# Designing an antibody against a putative Se/S carrier protein-like domain

The target is a bacterial protein annotated as containing a putative Se/S carrier protein-like domain. Its site spans strands, loops and helices, mixing charged side chains with hydrophobic patches.

Target sequence: MSYKLLTFKSVNYAMAAEKKTKDLGTRLITLPSWVTSDCGFGLKVGENLEAVLKILSRENIEGIYDLK

Starting antibody Fv: VH: QVQLQQPGAELVKPGASVKVSCKASGYTFTNRAMYWVKQRPGQGLEWIGRINPYIGFENYNQKFKGKATLTVDKSSSTAYMQLSSLTSEDSAVYYCAIRGNGRGGALKYWGQGTSVTVSS VL: DIVMTQSQKFMSTSVGDRVSVTCKASQNVENYVAWYQQKPGQSPKALIYSASNRASGVPDRFTGSGSGTDFTLTISNVQSEDLAEYFCQQDHSTPITFGAGTKLELK

In silico complex, binder last:
């Protein structure tokens, strides 16, 4: 299974995104140090990336990263 | 050693189009959105738009809808901005830029800028 | 659009001085403010993000402060290389907007 990390410009955007997509198995995670030197949260997405992207306001997505 | 490489200058005629390139290196191109910024003397800095190269999604400043078109070529790690129907108002320096943080923050990495001159 | 107002276009200073560049947002932008330095013929250089966080490699003499609508970039112990133009920028709401700039000049 391959996970994706969606990043947003603030914790509030990440929290709102998780709330909208919780039934698709998304989770807030703390951002890895290789993504940012700051504290923050992103959205971990599993198998349902396409469905997640259809729900979210894509203009609010800052980055999309592969997780191992 | 993130680098964004732009051509230095473009001379174009009114009514024509120009496509400004921004070649990225030193990071995974698809991880971060590419921002474009216009600077005219005395007019300051204006955000044109951004493009997310992973999903091919653009967000434009409404002021630049219809003027600017943002695209990417993932295979060459290059972003492009096309300006159409050029007028003297489009003469400016155009920068590509990315944020230093993967989630947001300031535009830390900038190209050197492309000076577009529209003259008849 | 959120207007970022830098009320002073020019400020005169001397090496060793302390100067403050101000920026006022037309609406609450929380802490989503960055500051940039630009020298003639160069691209902007990020100094401050999130109102008060120094970007990596930026000297300690640059400090950012403020939240909401009123923001300040303070340069302590001004050096000759600090003579440049300074812009604030908000990223709270689309479109991203910049201040018109403040040029720091030598007396």
């Amino acid at each position: 299974m391959s996970y994706k990390l969606l990043t947003f410009k603030s914790v509030n955007y990440a929290m709102a995104a998780e709330k909208k997509t919780k039934d698709l198995g998304t989770r807030l995670i703390t951002l890895p140090s290789w993504v940012t030197s700051d504290c923050g949260f992103g959205l971990k997405v599993g198998e349902n990336l396409e469905a997640v992207l259809k729900i979210l306001s894509r203009e609010n997505i800052e980055g999309i990263y592969d997780l191992k | 050693q993130v680098q964004l490489q732009q051509p230095g200058a473009e001379l174009v005629k009114p009514g024509a189009s120009v496509k400004v390139s921004c070649k990225a290196s030193g990071y995974t191109f698809t991880n971060r959105a590419m921002y474009w910024v216009k600077q005219r003397p005395g007019q300051g800095l204006e955000w044109i738009g951004r493009i997310n190269p992973y999903i091919g999604f653009e967000n434009y400043n409404q002021k630049f809808k219809g003027k600017a078109t943002l695209t990417v070529d993932k295979s060459s790690s290059t972003a492009y901005m096309q300006l159409s129907s050029l007028t003297s108002e489009d003469s400016a320096v155009y920068y590509c830029a990315i944020r230093g943080n993967g989630r947001g923050g300031a535009l830390k990495y900038w190209g050197q800028g492309t000076s577009v001159t529209v003259s008849s | 659009d959120i207007v970022m107002t830098q009320s002073q276009k020019f400020m005169s200073t001397s090496v060793g001085d302390r100067v403050s560049v101000t920026c006022k947002a037309s609406q609450n932008v929380e802490n989503y403010v960055a500051w940039y330095q630009q020298k003639p013929g160069q691209s902007p250089k990020a100094l401050i993000y999130s109102a008060s966080n120094r970007a990596s490699g930026v000297p300690d003499r640059f400090t950012g402060s403020g939240s909401g609508t009123d923001f300040t970039l303070t340069i302590s112990n001004v050096q000759s290389e600090d003579l440049a133009e300074y812009f604030c920028q908000q990223d709270h709401s689309t479109p991203i907007t910049f201040g018109a700039g403040t040029k720091l000049e030598l007396k």

Antibody residues are marked heavy or light and numbered sequentially along each chain. All structures and effects on binding here come from computation, not experiment.

At the start, CDR-H2 lies against target K4, L53, R58, E59 and I64. Heavy Y35, R50 and R99 converge on target E62, while CDR-H3 and the light chain meet the loops bearing target K9 and D38. Each variant is built on the current lead, initially this design, and compared with it.

## Heavy N31→S

Problem: What does a smaller polar residue do in CDR-H1?

Solution: Heavy N31→S is expected to hurt. The asparagine rests against target Y65, and serine may be too short to cover that ring. The variant cannot be docked reliably and is dropped.

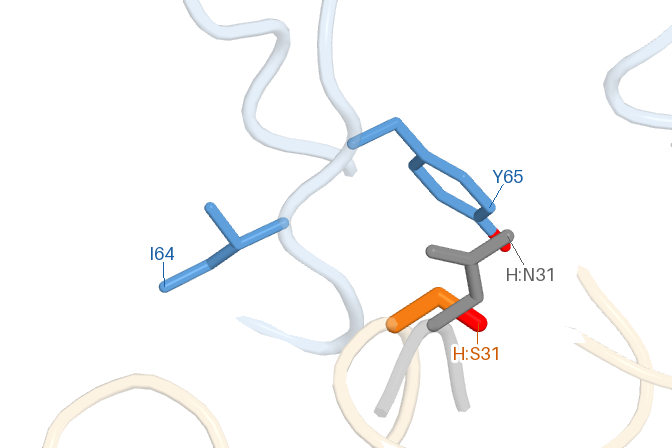
Heavy N31→S near target I64 and Y65, with the old side chain gray, the new one orange and target residues blue. Here and below, any dashes link polar atoms that lie close in one sampled model; some don't hold up in repeat predictions, and the text doesn't count them.

## Heavy N52→D

Problem: How does an acid fare at this CDR-H2 position?

Solution: Heavy N52→D is predicted to diminish binding sharply. The asparagine only grazes target I61 through I64, and the variant's placement is uncertain. A negative charge beside target E62 is plausibly repelled. The current lead stands.

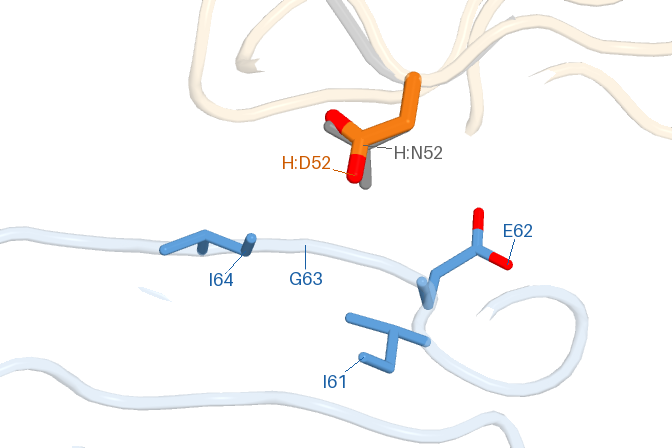
Heavy N52→D, overlaid on the earlier pose, near target I61, E62, G63 and I64.

## Heavy R32→D/A33→L/R99→F

Problem: What follows from replacing arginines in CDR-H1 and CDR-H3 while enlarging an alanine?

Solution: Heavy R32→D/A33→L/R99→F scores far below the current lead, with no dependable pose. Heavy R99 loses the charge behind its salt bridge to target E62, and acid and bulk arrive at positions that skim the same glutamate. Any of these could be responsible, and none is kept.

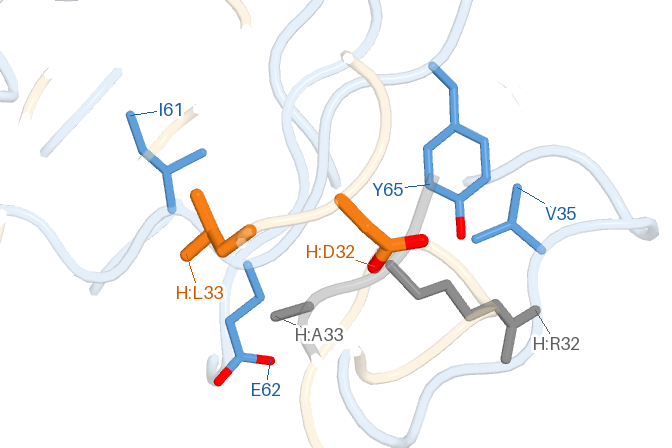
Heavy R32→D/A33→L near target V35, I61, E62 and Y65.

## Heavy Y35→F

Problem: Does this CDR-H1 hydroxyl matter?

Solution: Heavy Y35→F is less likely to bind, by the model. Tyrosine hydrogen-bonds to target E62, which phenylalanine's side chain cannot do, and the pose becomes uncertain. The hydroxyl seems useful in this arrangement, so tyrosine stays.

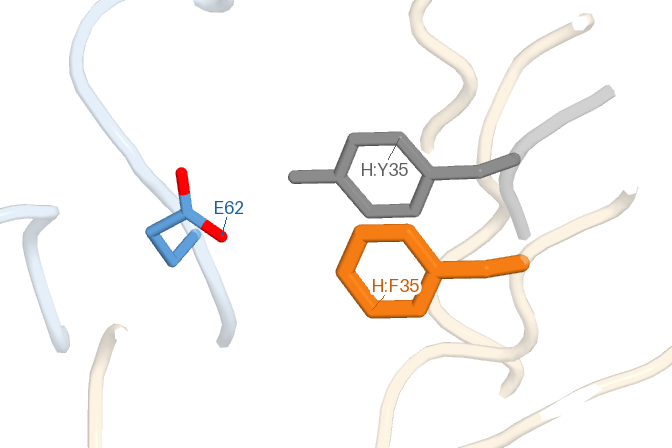
Heavy Y35→F beside target E62.

## Heavy R99→Q

Problem: Can a neutral amide replace this CDR-H3 arginine?

Solution: Heavy R99→Q is expected to be a weaker binder. Glutamine cannot reproduce the salt bridge to target E62, and no reliable pose emerges. Arginine stays, its positive charge apparently suiting this spot.

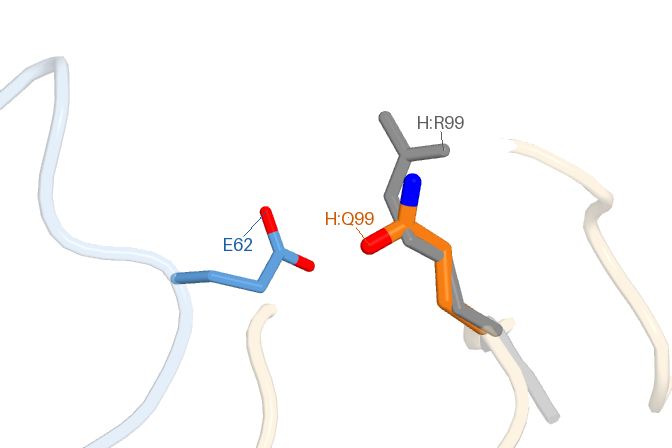
Heavy R99→Q, overlaid on the earlier pose, beside target E62.

## Heavy N52→H/Y54→F and light A55→F

Problem: What happens when aromatic substitutions enter CDR-H2 and CDR-L2 together?

Solution: Heavy N52→H/Y54→F with light A55→F is predicted to boost binding greatly, and becomes the current lead. Heavy H52 lies against target I64, which asparagine only brushed. Heavy F54 gives up a hydrogen bond to target K4 but still leans on K4 and I64, and adds L49. Light 55 makes no lasting target contact before or after.

Elsewhere, heavy N31 and R32 gain hydrogen bonds to the backbone of target I64 and E62, respectively. The heavy Y35 hydrogen bond and heavy R50 salt bridge to target E62 disappear. Better coverage of the hydrophobic patch may explain the gain, but no single mutation can be credited.

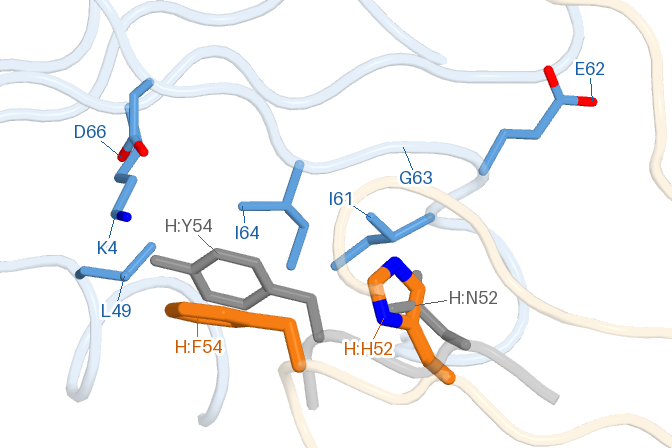
Heavy N52→H/Y54→F near target K4, L49, E62 and I64.

## Heavy R32→N/G104→W/G105→Y

Problem: What do large rings in CDR-H3 do alongside an amide in CDR-H1?

Solution: Heavy R32→N/G104→W/G105→Y is expected to hurt badly and is discarded. In the current lead, heavy R32 engages target E62 and Y65, heavy G104 bonds backbone to backbone with target K9, and heavy G105 lies close by. The variant has no trustworthy pose, perhaps through crowding, loss of the arginine, or both.

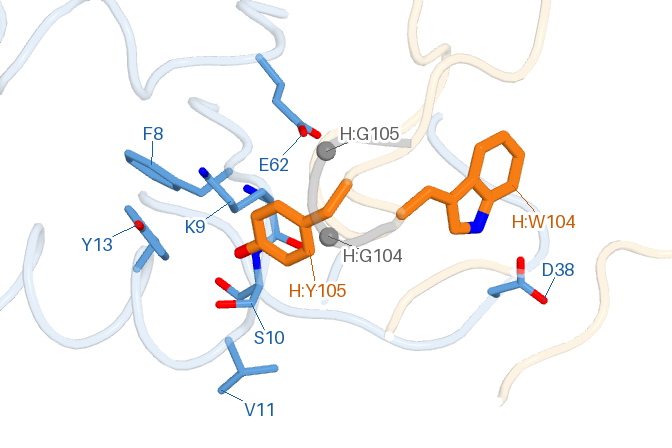
Heavy G104→W/G105→Y, overlaid on the earlier pose, near target K9, Y13, D38 and E62.

## Light D91→E

Problem: Are the two acidic side chains interchangeable in CDR-L3?

Solution: Light D91→E is much less likely to bind, by the model. Aspartate holds target K9 through a salt bridge and a hydrogen bond from its own backbone. Glutamate keeps the charge, yet the docking becomes unreliable, suggesting that the exact placement of that charge matters. Aspartate stays.

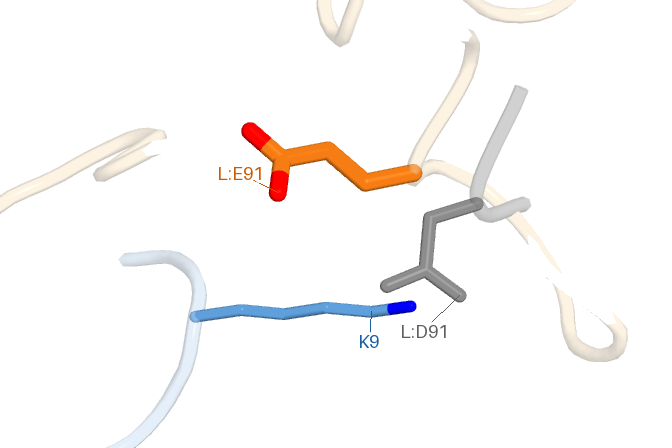
Light D91→E beside target K9.

## Heavy N101→R

Problem: How does a long, basic residue fare here in CDR-H3?

Solution: Heavy N101→R scores far below the current lead and is dropped. Asparagine hydrogen-bonds to target T7, Y65 and the backbone of V35. Arginine is probably too long for this compact network, and the model cannot settle on a pose.

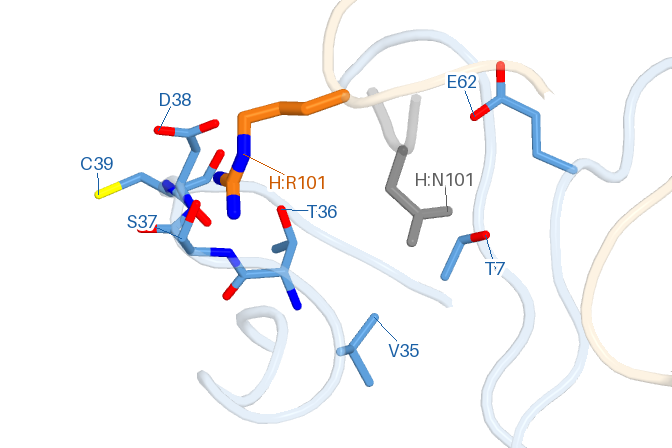
Heavy N101→R, overlaid on the earlier pose, near target T7, V35, T36 and D38.

## Heavy F54→Y/F57→Y/G104→A

Problem: What comes of adding hydroxyls in CDR-H2 and a methyl in CDR-H3?

Solution: Heavy F54→Y/F57→Y/G104→A is expected to be a much weaker binder and is not kept. Heavy Y54 retains the contacts of phenylalanine, but heavy Y57 loses target E59 while keeping R58. Heavy A104 only grazes target K9, without glycine's backbone hydrogen bond. The pose moves, and heavy R32 and N101 lose bonds to the target backbone. The methyl may disturb the loop, though its effect is not isolated.

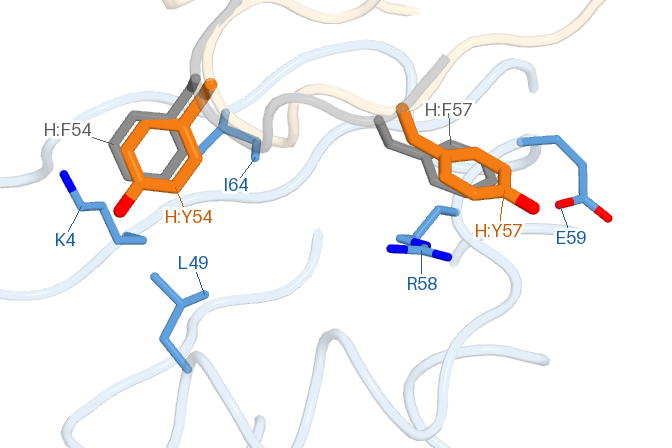
Heavy F54→Y/F57→Y near target K4, L49, R58, E59 and I64.

## Heavy T30→I/N31→D/G100→D

Problem: How do an isoleucine and two aspartates affect CDR-H1 and CDR-H3?

Solution: Heavy T30→I/N31→D/G100→D is predicted to diminish binding greatly, leaving the current lead in place. Heavy T30 brushes target I64, heavy N31 meets the I64 backbone and Y65, and heavy G100 skims target E62. Repulsion from that glutamate is one candidate cause, but the variant's pose is too uncertain to tell.

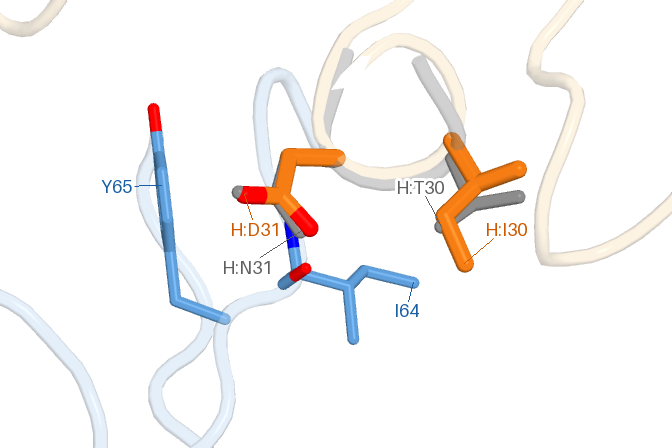
Heavy T30→I/N31→D near target I64 and Y65.

## Heavy H52→N/I55→V/F57→N

Problem: What do smaller side chains across CDR-H2 do?

Solution: Heavy H52→N/I55→V/F57→N is expected to hurt severely and is set aside. The original residues together cover target L53, R58, E59 and I64. Shrinking them all may remove too much contact surface, and no convincing pose remains.

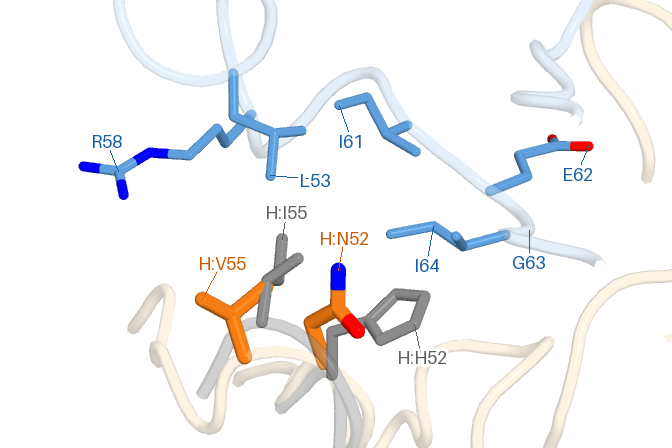
Heavy H52→N/I55→V, overlaid on the earlier pose, near target L53, R58, I61 and I64.

## Heavy R103→K

Problem: Does the choice of basic residue matter in CDR-H3?

Solution: Heavy R103→K is expected to be a stronger binder and becomes the current lead. Lysine keeps the salt bridge to target D38 and the backbone bond to target K9, though it packs less against D38. Heavy A33 gains a backbone bond to target E62, while heavy R32 loses its bond to that backbone and heavy F54 leaves target K4. These trades do not clearly explain the gain.

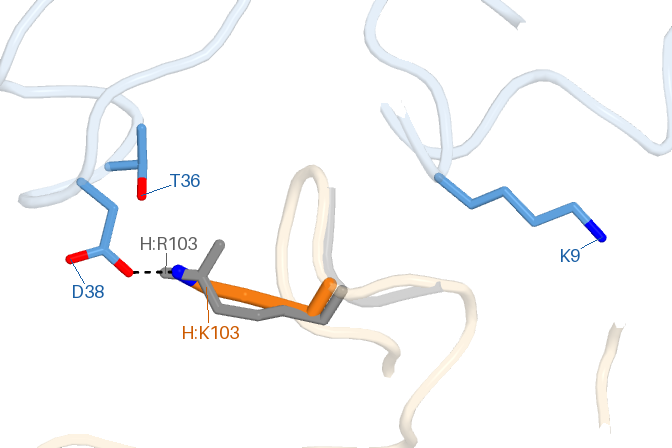
Heavy R103→K near target K9, T36 and D38.

## Light D91→Q

Problem: What does a neutral amide do at this CDR-L3 position?

Solution: Light D91→Q scores below the current lead. Its backbone still hydrogen-bonds to target K9, but the salt bridge goes, as does the heavy A33 bond to target E62. Aspartate stays, apparently offering both suitable charge and reach. The contacts leave open why glutamate costs more than glutamine.

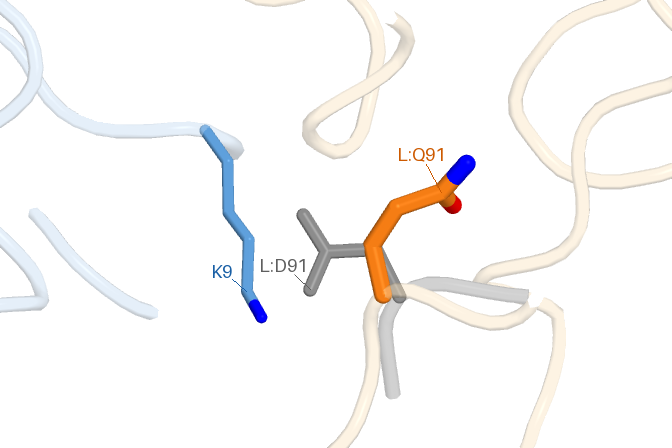
Light D91→Q beside target K9.

## Heavy R32→E/N101→M/G105→Y

Problem: What follows from a charge reversal in CDR-H1 plus greasier residues in CDR-H3?

Solution: Heavy R32→E/N101→M/G105→Y is far less likely to bind, by the model, and is discarded without a reliable pose. Heavy R32 and N101 both hydrogen-bond to target Y65, and N101 also to target T7 and V35. Methionine lacks the amide for this, while an acid and a ring arrive near target E62. Their effects cannot be separated.

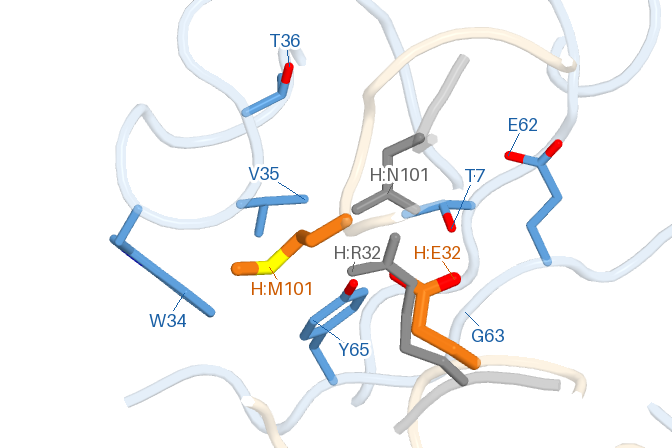
Heavy R32→E/N101→M, overlaid on the earlier pose, near target T7, V35, E62 and Y65.

## Heavy I55→L

Problem: Does moving a side-chain branch matter in CDR-H2?

Solution: Heavy I55→L scores about level with the current lead, so isoleucine stays. Leucine keeps target I61 and I64, reaches L53, and swaps packing against R58 for a hydrogen bond from its own backbone. Heavy A33, H52 and F54 lose contacts, which may offset those gains.

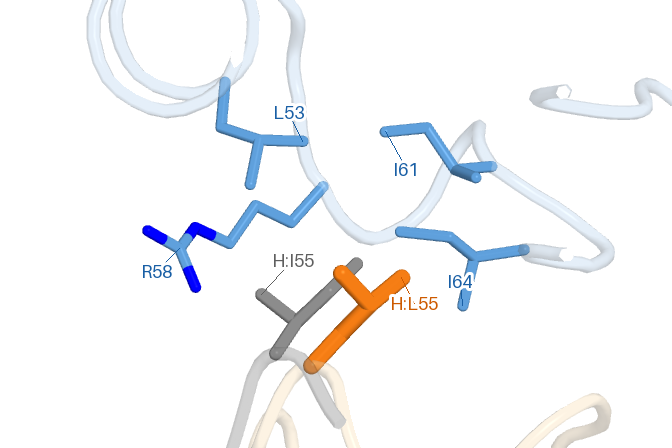
Heavy I55→L near target L53, R58, I61 and I64.

## Heavy I55→D

Problem: What does an acid do at the same position?

Solution: Heavy I55→D is expected to help and is carried forward. It trades packing against target R58, I61 and I64 for a salt bridge to R58. Heavy R32 gains a salt bridge to target E62, and heavy H52 bonds to that residue's backbone. Charge pairing seems to outweigh the lost packing, even though heavy F57 leaves target E59 and heavy R50 approaches the like-charged target R58.

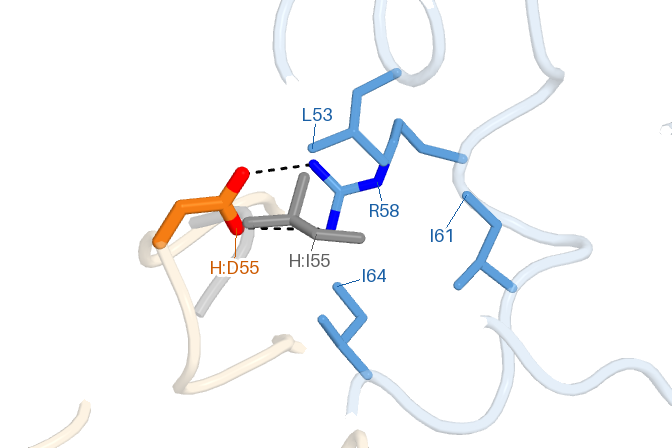
Heavy I55→D near target L53, R58, I61 and I64.

## What this target wants

The best design carries heavy N52→H/Y54→F/I55→D/R103→K and light A55→F. It scores far above the start, with a confidently modelled interface.

Final sequence: VH: QVQLQQPGAELVKPGASVKVSCKASGYTFTNRAMYWVKQRPGQGLEWIGRIHPFDGFENYNQKFKGKATLTVDKSSSTAYMQLSSLTSEDSAVYYCAIRGNGKGGALKYWGQGTSVTVSS VL: DIVMTQSQKFMSTSVGDRVSVTCKASQNVENYVAWYQQKPGQSPKALIYSASNRFSGVPDRFTGSGSGTDFTLTISNVQSEDLAEYFCQQDHSTPITFGAGTKLELK

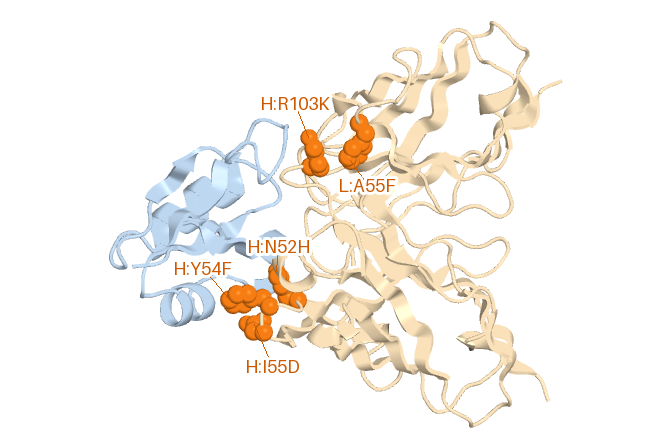
The final complex, with the target pale blue, the binder pale orange and side chains differing from the start as orange spheres.

The predictions favor complementary charges: arginines at heavy 32 and 99 for target E62, lysine at heavy 103 for target D38, aspartate at heavy 55 for target R58, and specifically aspartate at light 91 for target K9.

They also favor rings at heavy 52 and 54 over the patch around target I64 and L49, although these are only tested in combinations. Asparagines suit heavy 31 and 101 beside target Y65, and glycines at heavy 102 and 104 bond to the backbone of target F8 and K9. Heavy F57 rests on target R58, and light Y32 covers target K9, S10 and Y13.

By the model, the things to avoid are acids near target E62, a long side chain at heavy 101, and loss of the heavy R99 or light D91 charge. Enlarging the CDR-H3 glycines or shrinking CDR-H2 wholesale also looks unfavorable, on the less certain evidence of combined mutations.